# Mutating a minibinder against a MarR family regulator

A valine on one of the target's helices offered a hydrophobic foothold in a site otherwise rich in glutamates and arginines. The target was a DNA-binding MarR family transcriptional regulator, or possibly one domain of it, and the binder was a 94-residue minibinder. All structures and binding effects described here were computed, and none was measured.

Target sequence: MATQQWSDTDLAAQPAAYWTGVAYESLIAYTRARHVEFGFTQPQFWLLRNLSREDLLPDGGGRTVPELRQAMKSYLRAEDDLEAEAEVLLERGWLTRDDDGRLWLTGSGEEARVRLKQHAPEIRAHIHQGIDDADYVTALKVLMRMIRNTGGSVE

Starting binder: MSEFERLVEELREAVRKTESAEELEEVLRELLRLAVESEERMERLREVLAESMREAAKPDSGLSLEKRQEIFFILDRFAGRLFRAAARRERRRR

Predicted structure:
């Protein structure tokens, strides 16, 4: 495994935007591949989450695919086909669609959401190999401060 | 070697070297057509797709970043199609 030796001085000069982008792409690719290994896609899992009163939709109600695309815009890629992903969940009986085109999470869908979420610890454990919890917390605090310094929200 | 397994090997080669999205999609469409006839093949294809997505994500292949990302998301889309076919098969069995 090739390693590049970086002095602390070299690292301090590196641009955060580059490394956060590389990290994001690497983490998402790994996670998406692991989800396929477990039998679902990342957009399918986000759909279940965004339709669950126990997760990202506490007020409840049905949502159309365009409304869900808007709610998920920070997570979705241009290549994602949310209509196609929703069709899989409809076929599985995890969602229903009403006459207005709104998707609703079924009881089976909520059970599936809980079951699929149980893969998260294994994925997290792999990603966190060799990283102390304190270092991870520090890294997140640094990122949150950079977001605030540049006018973003950490909410 | 069955035709399905030959196409699995062809997929693995394409993921590492293809410049042609259309060729990759043709291999994937044929694999999916063959896979839907057997739960064993569907499970096999799922494993191969996940493996191939990891291979496409590696930065040390001979392909450009843009090509690797294109391959990755083609594989991701076909995984979705496979899961739809699996869901339909499960529904028919109930």
């Amino acid at each position: 495994m090739a390693t590049q030796q970086w002095s602390d001085t070299d690292l301090a000069a590196q641009p955060a935007a580059y490394w956060t982008g590389v990290a994001y792409e690497s983490l998402i690719a790994y996670t998406r591949a692991r989800h396929v290994e477990f039998g679902f896609t990342q957009p399918q899992f986000w759909l279940l989450r965004n339709l669950s009163r126990e997760d990202l939709l506490p007020d409840g109600g049905g949502r159309t695919v365009p409304e869900l695309r808007q709610a998920m815009k920070s997570y979705l890629r241009a290549e994602d086909d949310l209509e196609a992903e929703a069709e899989v969940l409809l076929e599985r009986g995890w969602l229903t669609r009403d006459d207005d085109g709104r998707l609703w999470l079924t009881g089976s869908g909520e059970e599936a959401r809980v079951r699929l979420k149980q893969h998260a610890p294994e994925i997290r454990a792999h990603i966190h190999q060799g990283i102390d919890d304190a270092d991870y917390v520090t890294a997140l605090k640094v990122l949150m401060r950079m977001i605030r310094n540049t006018g973003g929200s950490v909410e | 070697m069955s035709e399905f397994e030959r196409l699995v090997e062809e997929l693995r080669e394409a993921v590492r070297k293809t410049e042609s999205a259309e060729e990759l999609e043709e291999v994937l469409r044929e694999l999916l057509r063959l896979a839907v006839e057997s739960e064993e093949r569907m499970e096999r294809l799922r494993e191969v797709l996940a493996e191939s997505m990891r291979e496409a994500a590696k930065p040390d292949s001979g392909l450009s970043l843009e090509k690797r990302q294109e391959i990755f998301f083609i594989l991701d889309r076909f995984a979705g199609r496979l899961f739809r076919a699996a869901a339909r098969r499960e529904r028919r069995r109930r």

Binder helices 3 and 4 met around that valine, V36, and helix 4 ran on toward target E91. Each design was made from and compared with the incumbent, the best design up to that point.

## R91→D

R91→D was predicted to diminish binding sharply. The binder's arginine, on helix 4, had packed against target E91 and formed a salt bridge with it. Aspartate gave no reliable model of the complex, plausibly because it set one negative charge against another.

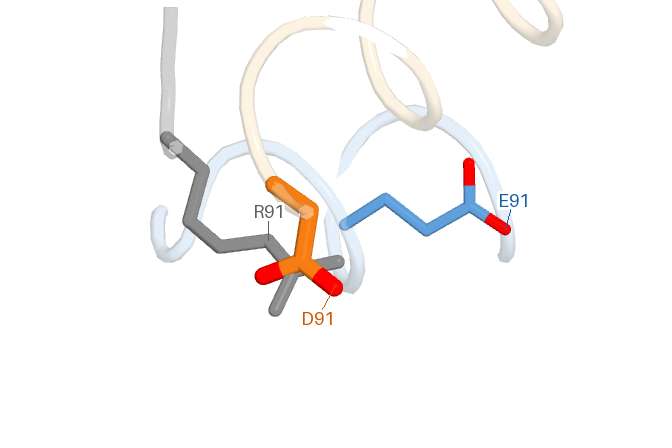
R91→D beside target E91, with the old side chain in gray, the new one in orange and target residues in blue. Throughout, dashed lines are the polar contacts of just the one model drawn; the text follows the consensus of the predictions, so the two can differ.

## Q69→F

Placing Q69→F on helix 4 was predicted to diminish binding. The glutamine had only grazed target E25 and R77, whereas phenylalanine packed against E25. A nonpolar ring was probably a poor neighbour for a carboxylate, which it could shield from water but not hydrogen-bond.

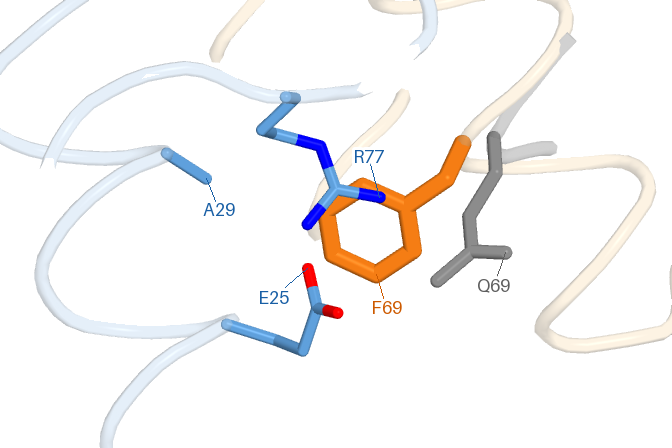
Q69→F with target E25, A29 and R77.

## F83→Y

For F83→Y, predicted binding diminished greatly. The helix 4 phenylalanine had rested on target V36 and the G39, F40 and T41 loop. With tyrosine the binder could not be placed confidently, suggesting that this patch could not accommodate an added hydroxyl.

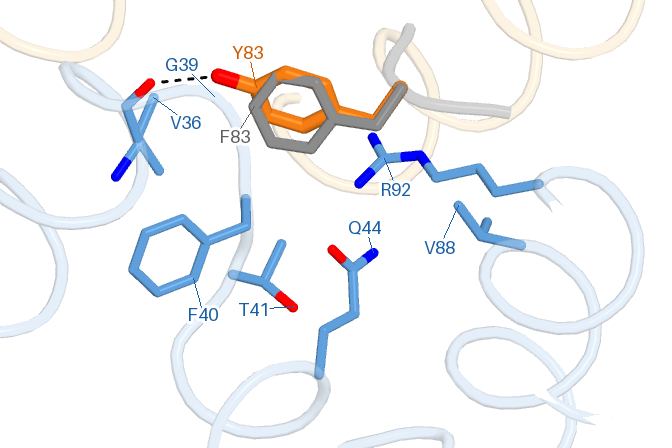
F83→Y with target V36, G39, F40 and T41.

## M53→L

M53→L was predicted to diminish binding severely. From helix 3, methionine had lain across target R32, A33 and V36. Leucine left the complex without a dependable pose, perhaps because its shorter, branched chain could not follow the same surface.

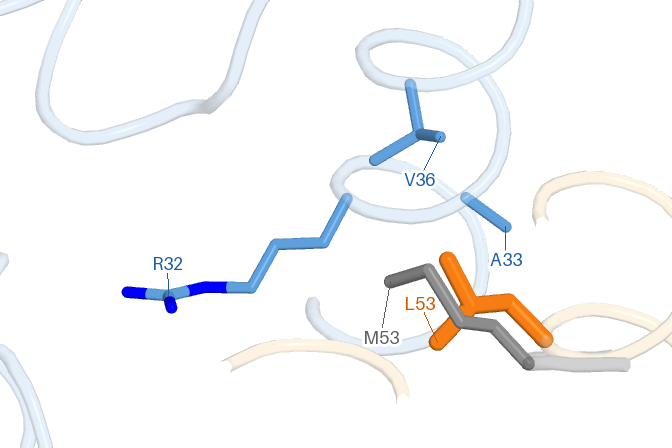
M53→L with target R32, A33 and V36.

## G80→R

G80→R was predicted to boost binding greatly and became the incumbent. The helix 4 glycine had made only glancing contact with target T41, Q44 and V88. Arginine packed against target A84, E85 and V88 and formed a salt bridge with E85. Its long chain apparently filled vacant space while bringing a complementary charge to an acidic helix.

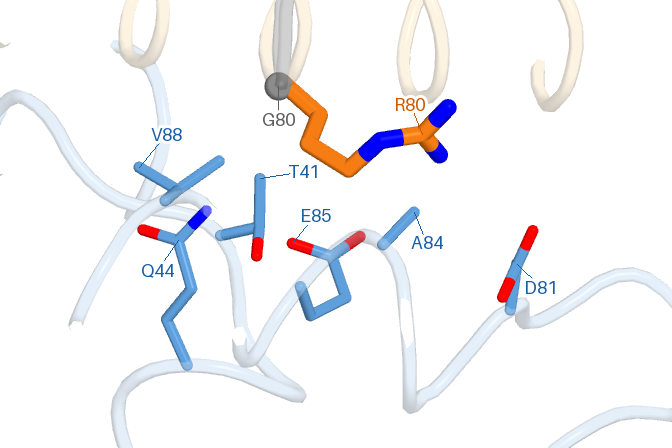
G80→R with target T41, Q44, A84, E85 and V88.

## R88→M

R88→M left predicted binding essentially unchanged, and the incumbent stayed. On helix 4, methionine preserved the arginine's packing against target E91 but lost its salt bridge. That bridge may have been dispensable because binder R91 also paired with E91.

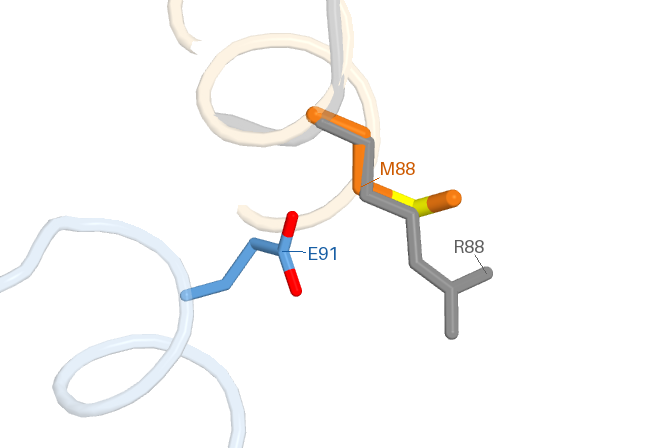
R88→M beside target E91.

## F83→Q

A steep drop in binding was predicted for F83→Q. No trustworthy pose emerged once glutamine replaced the ring lying on target V36 and the adjoining loop. A flexible, polar side chain presumably could not supply the same broad nonpolar face.

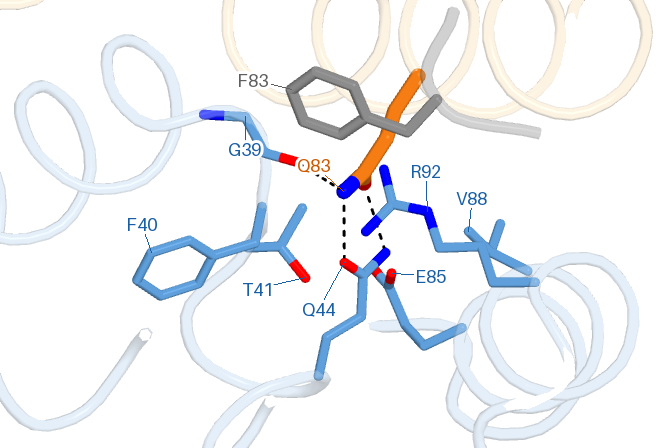
F83→Q with target G39, F40, T41 and Q44.

## M53→W

M53→W was predicted to diminish binding drastically. The methionine's packing on target R32, A33 and V36 gave way to an uncertain pose. With the leucine result, this suggested that the position needed a slender, flexible chain and that hydrophobicity alone was insufficient.

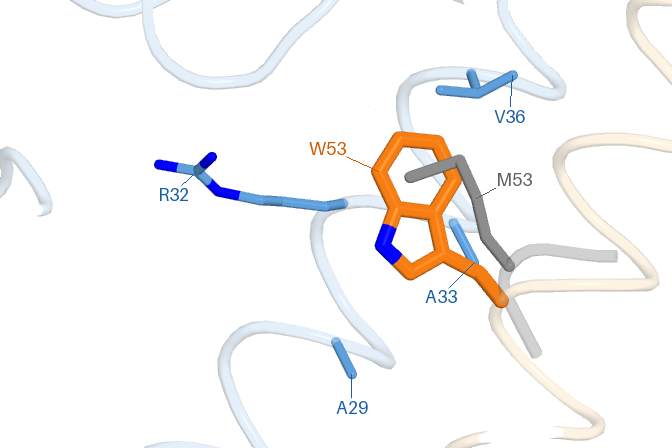
M53→W with target A29, R32, A33 and V36.

## R88→K

With R88→K, predicted binding held about level, so arginine was retained. Lysine packed against target E91 without forming the salt bridge, despite its positive charge. As with methionine, a long side chain seemed to be enough.

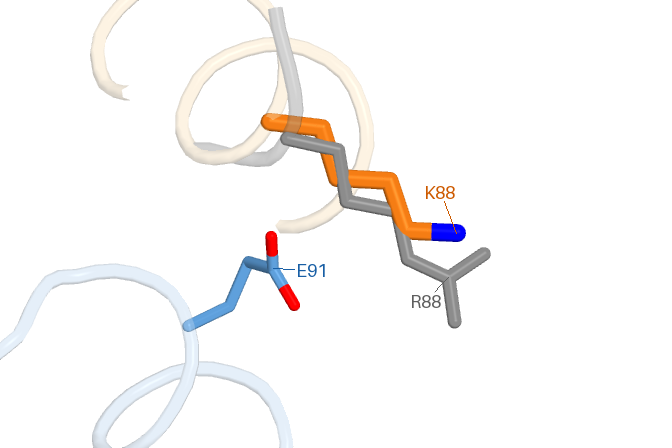
R88→K beside target E91.

## R46→Y

R46→Y was predicted to diminish binding substantially. The helix 3 arginine had hydrogen-bonded to the backbone of target E37, whereas tyrosine packed on G39. Binder L49 gained contact with target V36, but binder R54 came near the like-charged target R34. Binder F72 and R80 also lost their packing on target R32 and V88, respectively. Removing the backbone bond may have let the whole binder shift.

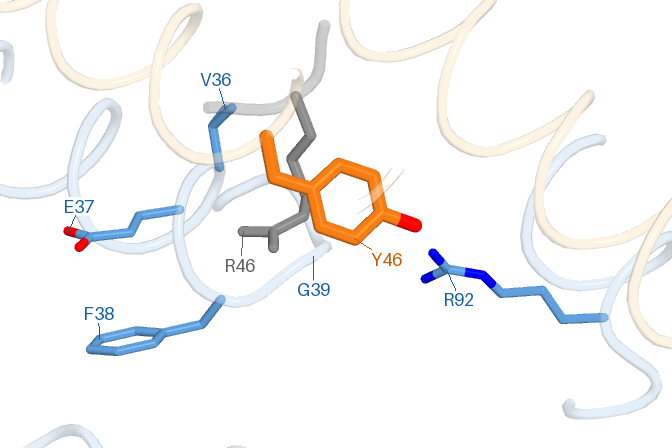
R46→Y with target V36, E37, F38 and G39.

## D76→M

D76→M was predicted to boost binding and joined G80→R in the incumbent. The helix 4 aspartate had formed a salt bridge with target R32 but sat close to the negative charge of target D80. Methionine packed against target R32, T41 and P43. Reduced repulsion and added nonpolar contact apparently outweighed the lost bridge.

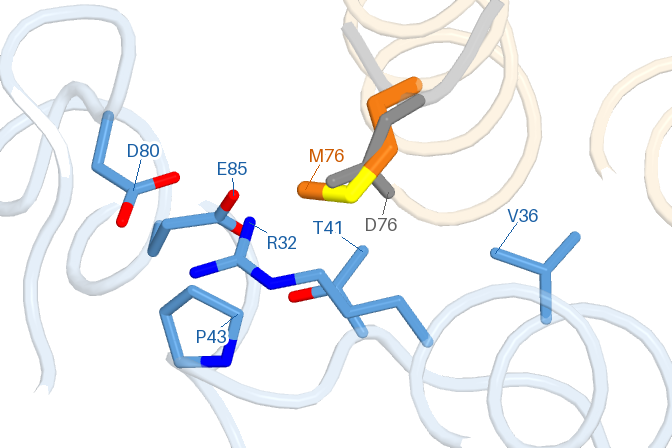
D76→M with target R32, T41, P43 and D80.

## F73→Y

A boost in binding was predicted for F73→Y, which was carried forward. On helix 4, tyrosine kept the phenylalanine's packing against target loop residues R77 and E79 and added a hydrogen bond to R77. Unlike at binder position 83, the hydroxyl found a polar partner in the model, which likely explained the gain.

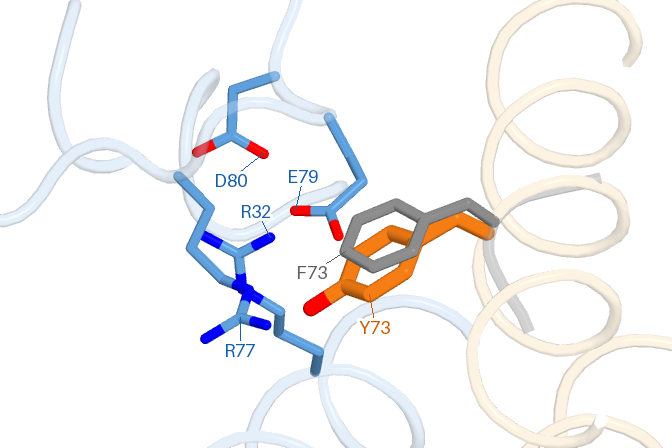
F73→Y with target R32, R77, E79 and D80.

## F72→W

F72→W was predicted to diminish binding markedly. The helix 4 phenylalanine had packed on target A29 and R32, and tryptophan kept only R32. Binder M53 and M76 both lost contact with R32, and binder Q69 lost the hydrogen bond it had by then formed with target E25. Binder R46 and F83 gained packing on target E37 and R92, respectively, but the larger ring seemed to have unsettled its neighbours.

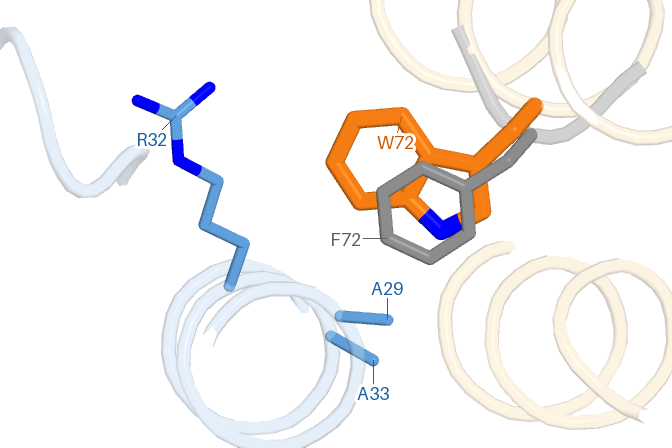
F72→W with target A29, R32 and A33.

## A87→R

Predicted binding diminished with A87→R. The helix 4 alanine had fitted against target E91 and R92; arginine kept the E91 contact and hydrogen-bonded to its backbone, but left R92. Elsewhere, binder Y73 gained a hydrogen bond to target R32, and binder R84 a salt bridge with E91. However, packing was lost between binder M76 and target R32, binder F83 and target T41, and binder R88 and target E91. The extra bulk probably displaced the helix.

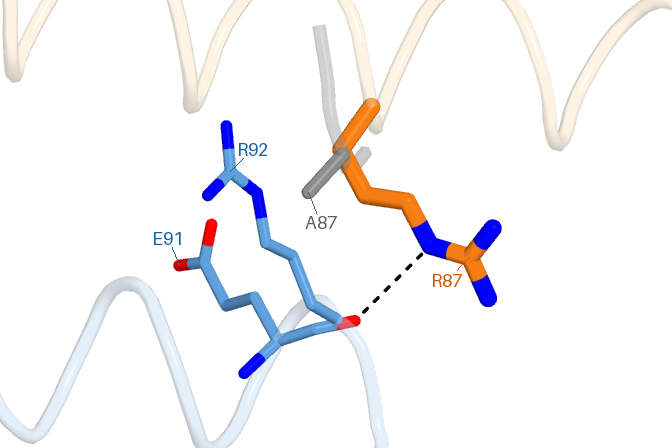
A87→R with target E91 and R92.

## F83→D

F83→D was predicted to diminish binding heavily, and no credible pose was obtained. Aspartate removed the ring that had covered target V36, G39, F40 and T41 and introduced a charge. Every substitute tried here was more polar than phenylalanine, consistent with a patch that preferred a nonpolar partner.

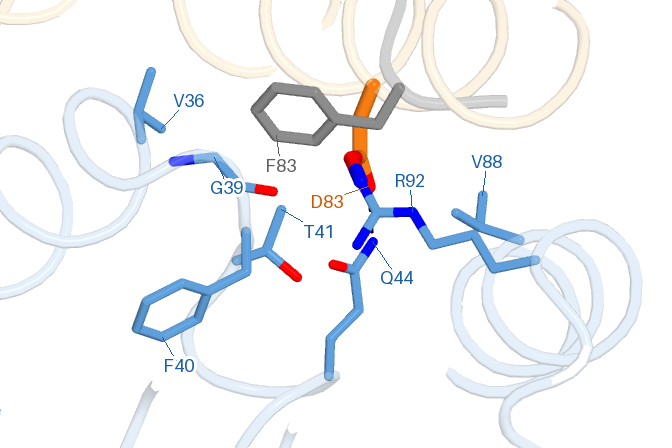
F83→D with target V36, G39, F40 and T41.

## The resulting design

The best design carried G80→R + D76→M + F73→Y. Together these mutations were predicted to boost binding greatly over the starting binder, and the interface was modelled with confidence.

Final binder: MSEFERLVEELREAVRKTESAEELEEVLRELLRLAVESEERMERLREVLAESMREAAKPDSGLSLEKRQEIFYILMRFARRLFRAAARRERRRR

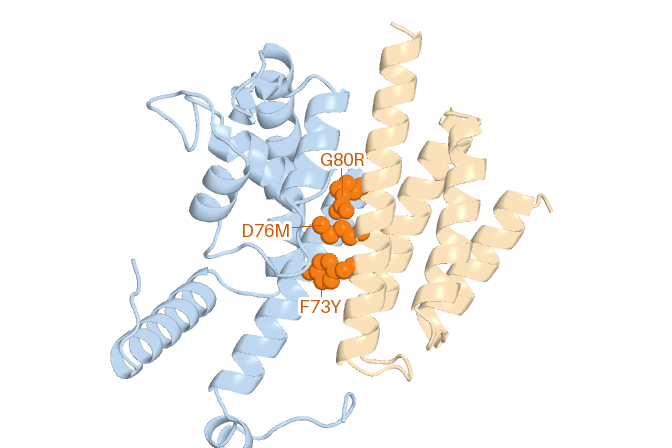
The final complex, with the target in pale blue, the binder in pale orange and the side chains that differ from the start as orange spheres.

## What the predictions favored

The predictions favored a closely fitted nonpolar core: binder F83 over target V36 and the adjoining loop, M53 along target R32, A33 and V36, and F72 against target A29 and R32. Methionine at binder position 76 extended this packing to target T41 and P43, and a small alanine suited position 87.

Around the core, they favored polar groups with specific partners. Binder R80 and R91 paired with target E85 and E91, while binder R46, Q69 and Y73 hydrogen-bonded to the target's E37 backbone, E25 and R77, respectively. Binder position 88 accepted arginine, lysine or methionine.

The binder changes to avoid were polar groups at 83, branched or bulky replacements at 53, larger side chains at 72 and 87, aromatic rings at 46 and 69, and negative charge near target D80 or E91.